Mutations at the interface of a minibinder and a DUF86 protein

The target is a DUF86 domain-containing protein from Paraburkholderia.

Target sequence: MRKKDLRTVDYVEHMLEAIRRIFEYTATLSWAQFEATSIVIDAVVRNFEVIGEAARNVMLEDPEFVAAHPEIPWQTVYGTRNRISHGYYAINTEVIWQTIQHDLHELQSALLQLKP

Starting minibinder sequence: MSLPEQIVELASKLSLEEKKELKKEYKEASGGNPESSMRLGFGLRFMDDEEDQKNFAEELRQMSEEELERIIEIIKRI

This is the structural model for those sequences.
Amino acid sequence: MRKKDLRTVDYVEHMLEAIRRIFEYTATLSWAQFEATSIVIDAVVRNFEVIGEAARNVMLEDPEFVAAHPEIPWQTVYGTRNRISHGYYAINTEVIWQTIQHDLHELQSALLQLKP
Amino acid sequence: MSLPEQIVELASKLSLEEKKELKKEYKEASGGNPESSMRLGFGLRFMDDEEDQKNFAEELRQMSEEELERIIEIIKRI
């Protein structure tokens, strides 16, 4: 096991924990409730930033791991970080909700299959 | 223009609802393959600026020509 494998495991765990928190915060909400609850939106946004930053760190520090795991869309997962901070607020809220409902579980399942 | 770049161009004109339909149709066509559907889903949702579009194109380059042609077929249908 390479020394950078330990750092990569940490980044993947950060992604998994952030995903878990997003699901925890939104599990009982409808779209209307999510849309109306800015403190939950802010918490969700923060965790998407964690996911994107962790993906970026894996891409920078462990490109061999990235190449070995094409099932993870590293580039577009990283992109979540950039979109959220730019004030594209109204569309970002619905995009964020749709990602939680339709895409985030697939990412979680894929990340859980990664083994150091 | 490569197939990934064509897809980014075409997808940039889709509404959020049309992007959702594209992912759904592609997932059904791919037999429910989560790798293919997840790659498409994340790319379609986060493509508002040039950097996002470049990231999406890079992800699409990892797909086969057959897969990319199928995405284009679906876009033209919806």
């Amino acid at each position: 096991m390479r020394k950078k494998d330990l750092r990569t495991v940490d980044y993947v765990e950060h992604m998994l924990e952030a995903i878990r928190r997003i699901f925890e915060y939104t599990a009982t909400l409808s779209w209307a409730q999510f849309e109306a609850t800015s403190i939950v939106i802010d918490a969700v946004v923060r965790n998407f930033e964690v996911i994107g930053e962790a993906a970026r760190n894996v891409m920078l520090e462990d490109p061999e791991f990235v190449a070995a795991h094409p099932e993870i869309p590293w580039q577009t997962v990283y992109g979540t970080r950039n979109r959220i901070s730019h004030g594209y607020y109204a569309i970002n809220t619905e995009v964020i909700w749709q990602t939680i409902q339709h895409d985030l579980h697939e990412l979680q399942s894929a990340l859980l299959q990664l083994k150091p | 223009m490569s197939l990934p770049e064509q897809i980014v161009e075409l997808a940039s004109k889709l509404s959020l609802e049309e992007k959702k339909e594209l992912k759904k149709e592609y997932k059904e066509a791919s037999g429910g393959n989560p790798e293919s559907s997840m790659r498409l889903g994340f790319g379609l949702r986060f493509m508002d600026d040039e950097e996002d579009q470049k990231n999406f194109a890079e992800e699409l380059r990892q797909m086969s020509e057959e897969e990319l042609e199928r995405i284009i077929e679906i876009i033209k249908r919806i």

Every structure and effect reported here comes from a computational prediction of the complex, and none is measured.

The first variant gives the binder isoleucine in place of Met38 and leucine in place of Phe46, and predicted affinity is essentially unchanged. Ile38 keeps the methionine's contacts with target Pro73, Glu106 and Leu107, while Leu46 lies against target Thr80, Arg83 and Val95, as the phenylalanine does. Both replacements are hydrophobic, which may be why the pair is tolerated. The starting design remains the current lead.

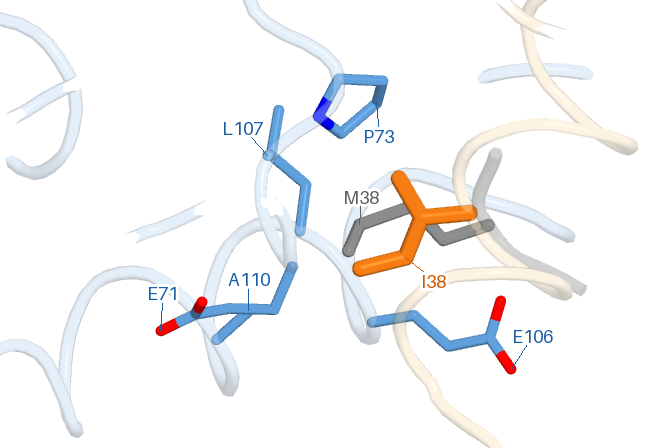
Isoleucine (orange) in place of binder Met38 (gray), with target residues including Pro73, Glu106 and Leu107 in blue. These views use one predicted model apiece and draw its polar contacts as dashes; the text goes by what most predictions agree on, which may be fewer bonds.

With tryptophan in place of Arg39 and threonine in place of Asp52, predicted affinity falls. In the current lead, binder Arg39 hydrogen-bonds to the backbone of target Pro70 and rests on Pro73, and binder Asp52 forms a salt bridge with target Arg83. The variant cannot be placed reliably on the target, so the loss of these polar links is only a plausible explanation.

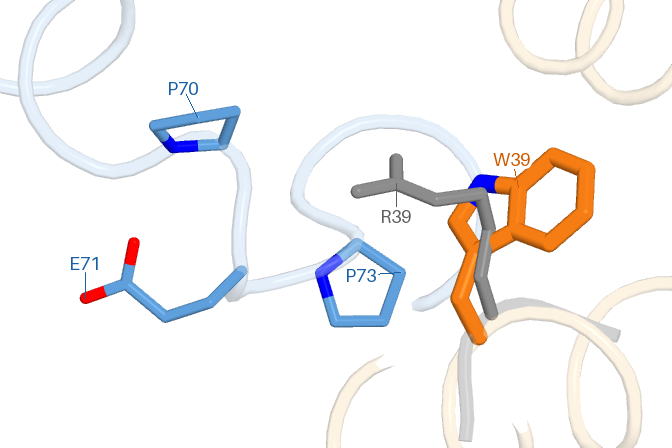
Tryptophan in place of binder Arg39, with target Pro70, Glu71 and Pro73.

Leucine in place of Asn55 leaves predicted affinity about level. The asparagine, on the binder's fourth helix, only grazes target Gln75, Thr76 and Gly79. Leucine sits more firmly against Gln75, while binder Glu51 loses a hydrogen bond to target Asn82, and the two changes may offset each other. The mutation is not kept.

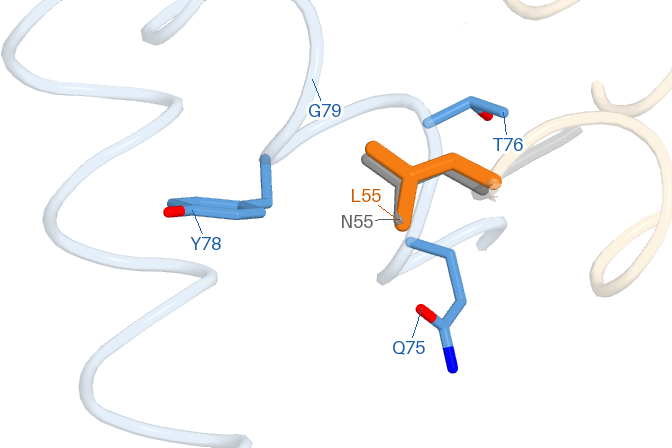
Leucine in place of binder Asn55, with target Gln75, Thr76, Tyr78 and Gly79.

Arginine in place of Met38, together with leucine in place of Glu59, makes predicted affinity fall sharply. No dependable bound arrangement emerges, leaving only the old contacts as a guide. Arginine brings a charge to a position facing the nonpolar Pro73 and Leu107 of the target. Leucine, for its part, has no side-chain oxygen to take over the hydrogen bonds that binder Glu59 makes with the backbone of target Trp74 and Gln75.

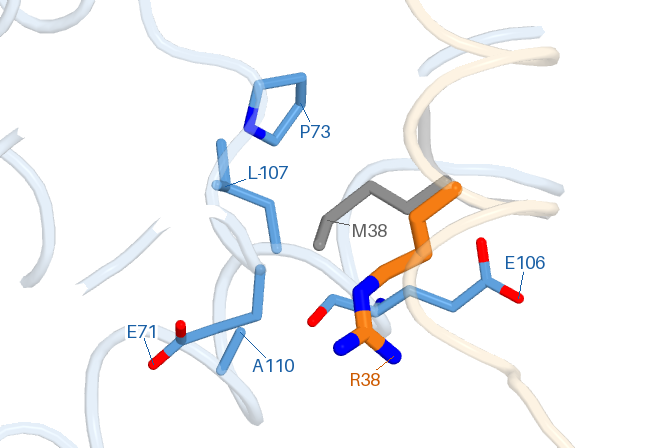
Arginine in place of binder Met38, overlaid on the earlier design's pose, with target Pro73, Glu106 and Leu107.

When the binder carries tyrosine in place of Arg39 and arginine in place of Asn55, predicted affinity falls. The variant's position on the target is again uncertain. Both aromatic replacements at binder position 39 have fared poorly, hinting that a long, flexible donor better suits the backbone of target Pro70, although each comes with a second mutation that could be responsible.

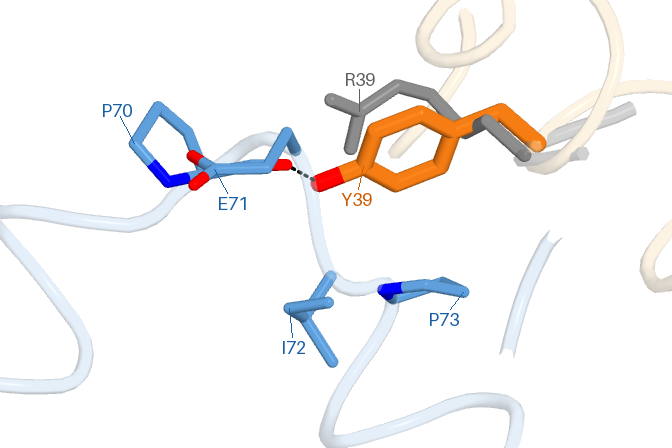
Tyrosine in place of binder Arg39, with target Pro70, Glu71, Ile72 and Pro73.

The next variant has tyrosine in place of Arg45 and glutamine in place of Glu51, and predicted affinity rises sharply. Arg45, on the binder's third helix, touches target Gln98 and forms a salt bridge with Asp103. Tyrosine gives up that bridge but covers target Val95 as well as Gln98, and burying this nonpolar surface may be the better trade. Binder Gln51 loses the hydrogen bond to target Asn82 and finds no lasting partner, while binder Lys20 gains a salt bridge to target Glu94. The two mutations are not separated here, and both are carried forward in what becomes the current lead.

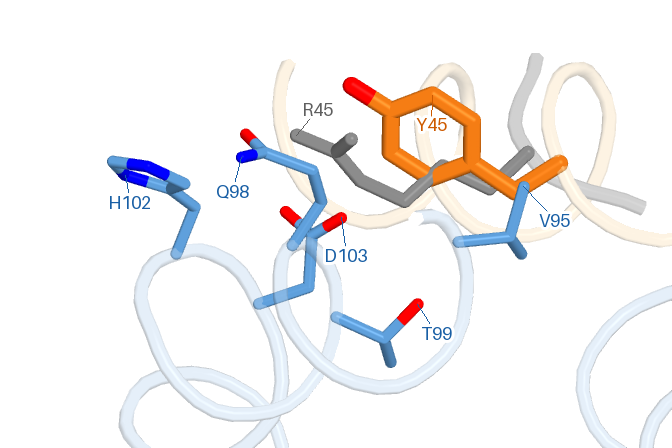
Tyrosine in place of binder Arg45, with target Val95, Gln98, Thr99 and Asp103.

Lysine in place of Tyr45 and leucine in place of Asn55 bring a steep fall in predicted affinity. Binder Lys45 touches target Gln98 and Thr99 and restores the salt bridge to Asp103, but lets go of Val95. Binder Leu55 meets target Gln75, as the asparagine now does. Whichever mutation is responsible, the recovered charge pair does not make up the cost.

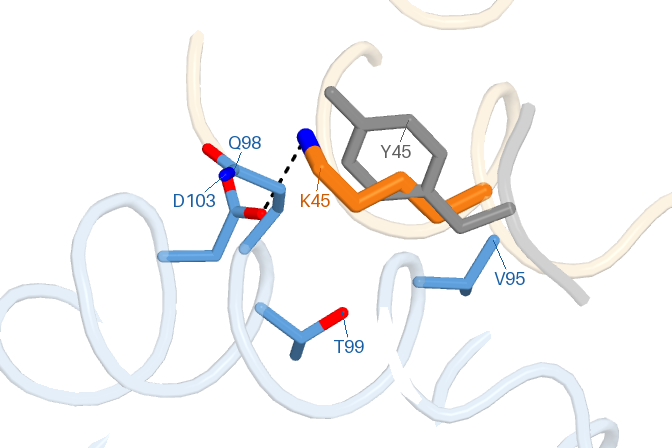
Lysine in place of binder Tyr45, with target Val95, Gln98, Thr99 and Asp103.

With leucine in place of Asn55 as the only mutation to the current lead, predicted affinity falls sharply. The contact with target Gln75 survives, but binder Phe42 and Phe56 come away from target Thr76, and binder Phe46 from target Gly79. Leucine therefore seems to disturb the seating of the aromatic side chains. The starting design lacks these contacts, which may explain why the same mutation is neutral there.

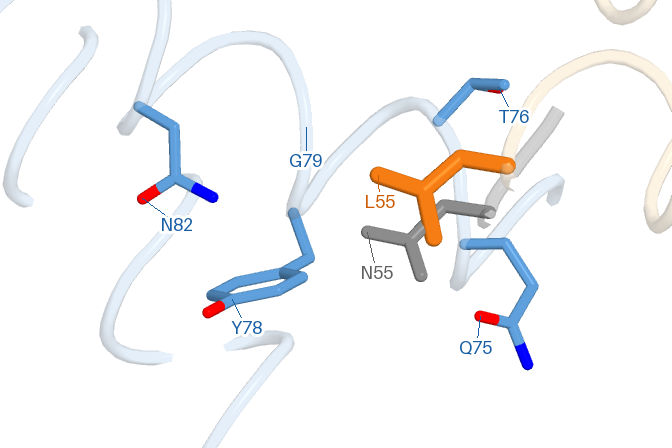
Leucine in place of binder Asn55, with target Gln75, Thr76, Gly79 and Asn82.

Pairing valine in place of Glu35 with leucine in place of Asn55 gives a large fall in predicted affinity. Binder Val35 stays against target Glu71, and binder Leu55 reaches target Tyr78 in addition to Gln75. The same phenylalanine contacts with target Thr76 and Gly79 disappear, however, so the leucine alone could account for the result.

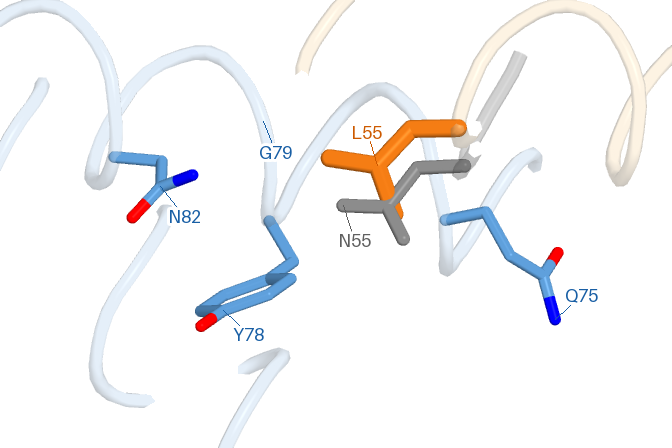
Leucine in place of binder Asn55, with target Gln75, Tyr78, Gly79 and Asn82.

For phenylalanine in place of Met38 and leucine in place of Phe46, predicted affinity falls a long way. Binder Phe38 keeps the methionine's partners. The visible change is in the binder's loop, where Phe46 spans target Gly79, Thr80, Val95 and Thr99 but leucine reaches only Arg83. Leucine is tolerated here in the first variant, so either the current lead's fit depends more on the broad ring, or the added bulk at position 38 shifts the binder.

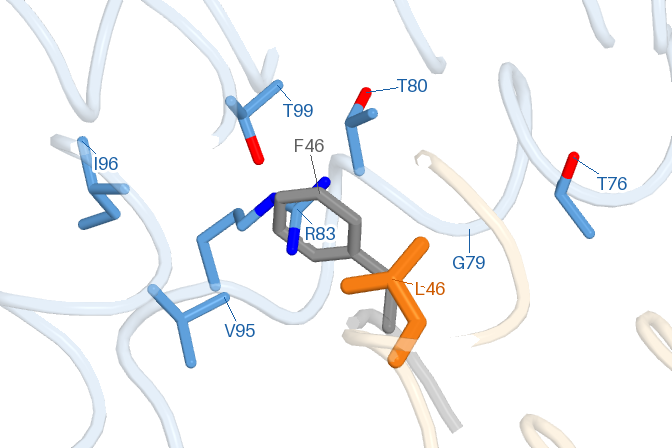
Leucine in place of binder Phe46, with target Gly79, Thr80, Arg83, Val95 and Thr99.

With arginine in place of Pro34 and asparagine in place of Glu58, predicted affinity rises. Where the proline simply rests against target Glu106, binder Arg34 adds a salt bridge to it. Binder Asn58 keeps the glutamate's contact with target Gln75 and adds a hydrogen bond. Each gives a polar target residue a complementary partner, so either could contribute, and both pass into the current lead.

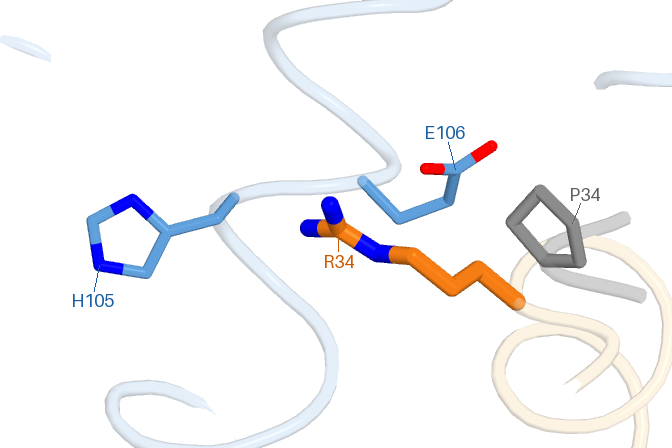
Arginine in place of binder Pro34, with target His105 and Glu106.

Lysine in place of Tyr45, this time alone, makes predicted affinity fall. The lysine again pairs with target Asp103 and leaves Val95. Binder Lys23 and Lys27 gain salt bridges to target Glu106, while binder Lys20 loses its bridge to target Glu94. This comparison isolates position 45 and suggests that a tyrosine ring across target Val95 and Gln98 is worth more than the extra charge pairs.

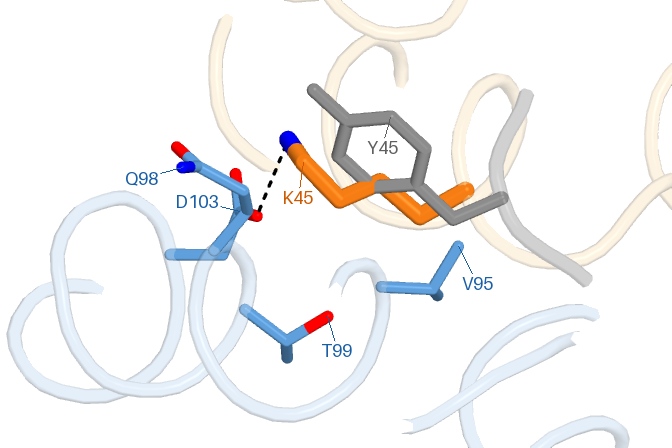
Lysine in place of binder Tyr45, with target Val95, Gln98, Thr99 and Asp103.

Valine in place of Glu35 and glutamate in place of Asn58 leave predicted affinity much as it is. Binder Val35 only brushes target Glu71 and Glu106, and binder Glu58 loses the hydrogen bond to target Gln75. Neither original contact appears essential. That points tentatively to binder Arg34 as the source of the earlier gain, though it is not tested alone. The current lead keeps Glu35 and Asn58.

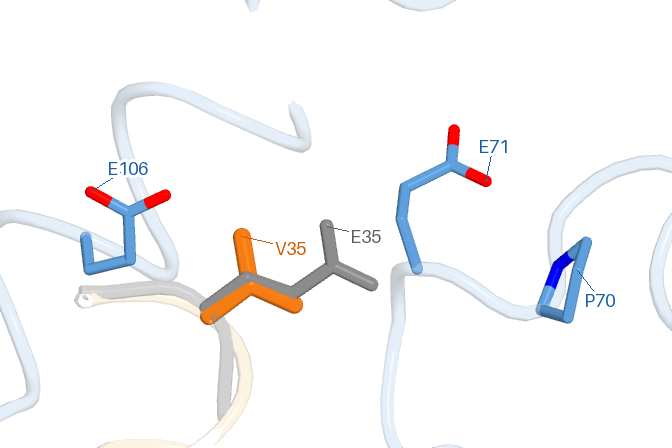
Valine in place of binder Glu35, with target Pro70, Glu71 and Glu106.

When the binder's loop has alanine in place of Asp48, predicted affinity rises. The aspartate forms a salt bridge with target Arg83, which alanine scarcely reaches, and binder Phe46 also loses touch with that arginine. These lost contacts do not explain the gain. One possibility is that binder Asp49 and Asp52, both paired with target Arg83 in this variant, make another acid redundant and its repulsion costly. The variant becomes the current lead.

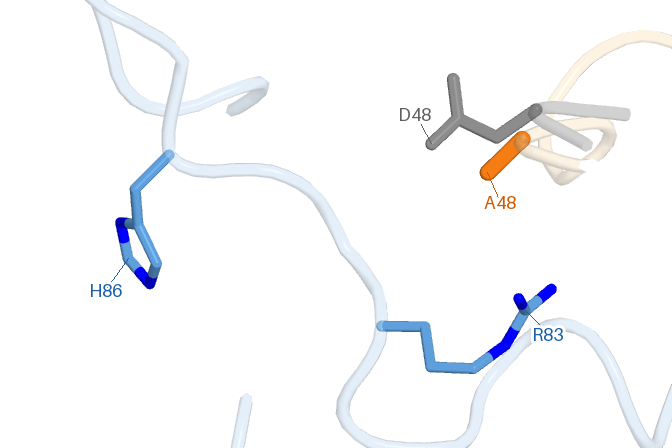
Alanine in place of binder Asp48, with target Arg83 and His86.

Phenylalanine in place of Tyr45, combined with asparagine in place of Glu59, produces a sharp fall in predicted affinity. Without the hydroxyl, the binder's ring keeps target Val95 but loses Gln98. Binder Asn59 still touches target Pro73 and Thr76, yet makes no hydrogen bonds to the backbone of Trp74 and Gln75, probably because it is shorter than glutamate and uncharged. Either loss could matter.

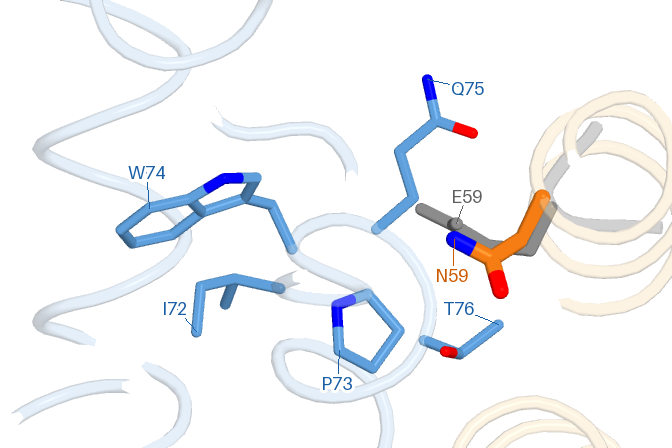
Asparagine in place of binder Glu59, with target Pro73, Trp74, Gln75 and Thr76.

With asparagine in place of Glu17 and tyrosine in place of Phe42, predicted affinity falls steeply. Asn17, on the binder's second helix, removes a negative charge near target Glu94, which would ordinarily help. Binder Tyr42 contacts the same target residues as the phenylalanine, namely Thr76, Val77, Thr80, Thr99, Asp103 and Leu107. The contacts give no clear cause, but burying a hydroxyl in this enclosed site may be costly.

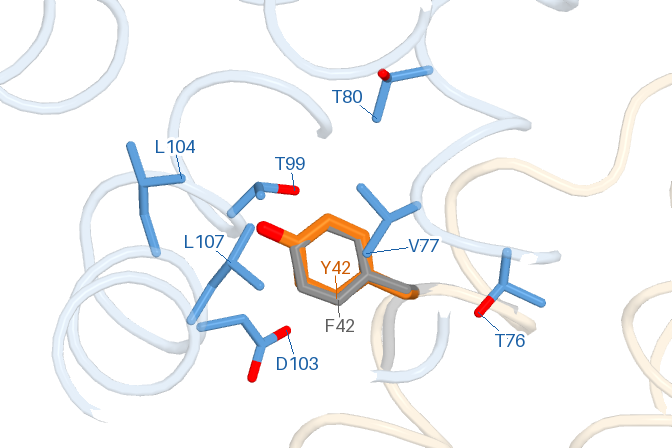
Tyrosine in place of binder Phe42, with target Thr76, Val77, Thr80, Thr99, Asp103 and Leu107.

A variant with lysine in place of Arg39 and leucine in place of Phe42 shows a large fall in predicted affinity. Binder Lys39 preserves the hydrogen bond to the backbone of target Pro70 and the contact with Pro73. Binder Leu42, by contrast, only skims the site that the phenylalanine fills. An underfilled pocket is the likelier cause, though the lysine cannot be excluded.

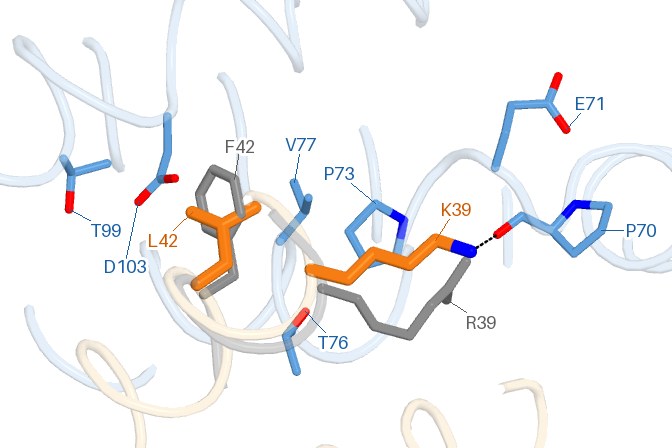
Leucine in place of binder Phe42 and lysine in place of binder Arg39, with target Pro70, Pro73, Thr76, Val77 and Thr99.

Given lysine in place of Arg34 and valine in place of Glu59, predicted affinity falls. Binder Lys34 lies against target Glu106 much like the arginine, which no longer forms a salt bridge in the current lead. Binder Val59 keeps target Pro73 and Thr76, but its nonpolar side chain cannot bond to the backbone of Trp74 and Gln75. Every variant that replaces Glu59 does worse, which implicates those bonds, although each carries a second mutation.

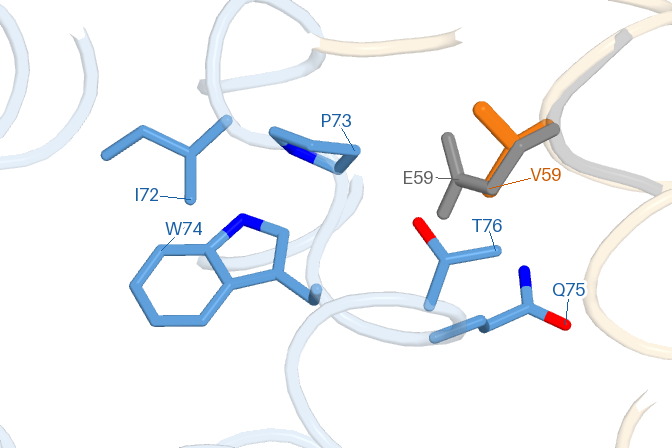
Valine in place of binder Glu59, with target Pro73, Trp74, Gln75 and Thr76.

The best design overall is the variant that introduces Ala48, which also carries Arg34, Tyr45, Gln51 and Asn58. Its predicted affinity is far above that of the starting design, and its interface is modelled with confidence.

Final minibinder sequence: MSLPEQIVELASKLSLEEKKELKKEYKEASGGNRESSMRLGFGLYFMADEQDQKNFANELRQMSEEELERIIEIIKRI

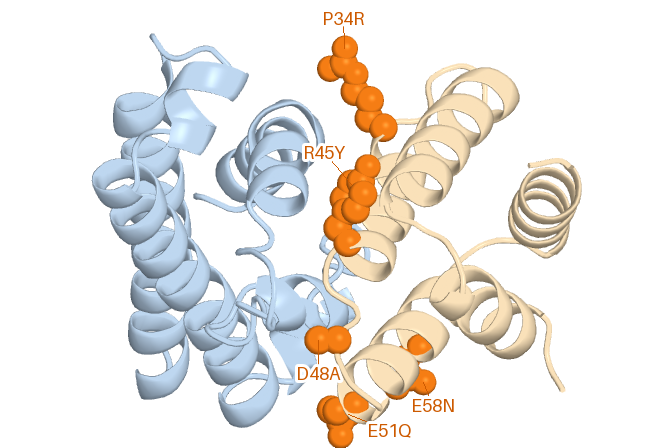
The final complex, with the target in pale blue, the binder in pale orange and the side chains that differ from the start as orange spheres.

Against this target, the predictions favor a binder with a closely fitted aromatic center. Phenylalanine at binder position 42 fills the site lined by target Thr76, Val77, Thr80, Thr99 and Leu107. Tyrosine at 45 covers target Val95 and Gln98, and phenylalanine at 46 extends the patch over target Gly79, Thr80 and Ile84. Beside them, methionine at 38 offers a flexible hydrophobic surface to target Pro73 and Leu107.

Around this center, they favor polar side chains that reach the target's backbone: glutamate at binder position 59 for target Trp74 and Gln75, and a long donor such as arginine at 39 for target Pro70. Asparagine suits binder position 55, and alanine does better than aspartate at 48, where neighboring acids can engage target Arg83. Arginine at 34 may help near target Glu106, whereas binder positions 35 and 58 appear more forgiving.

The clearest things to avoid are lysine at binder position 45 and, once the aromatic center is seated, leucine at 55. Paired mutations also argue, less directly, against a smaller or more polar residue at 42, leucine at 46 in the improved interface, a charged or aromatic residue at 38, an aromatic one at 39, and replacing Glu59. In these predictions, close packing and hydrogen bonds to the target's backbone appear to count for more than additional salt bridges.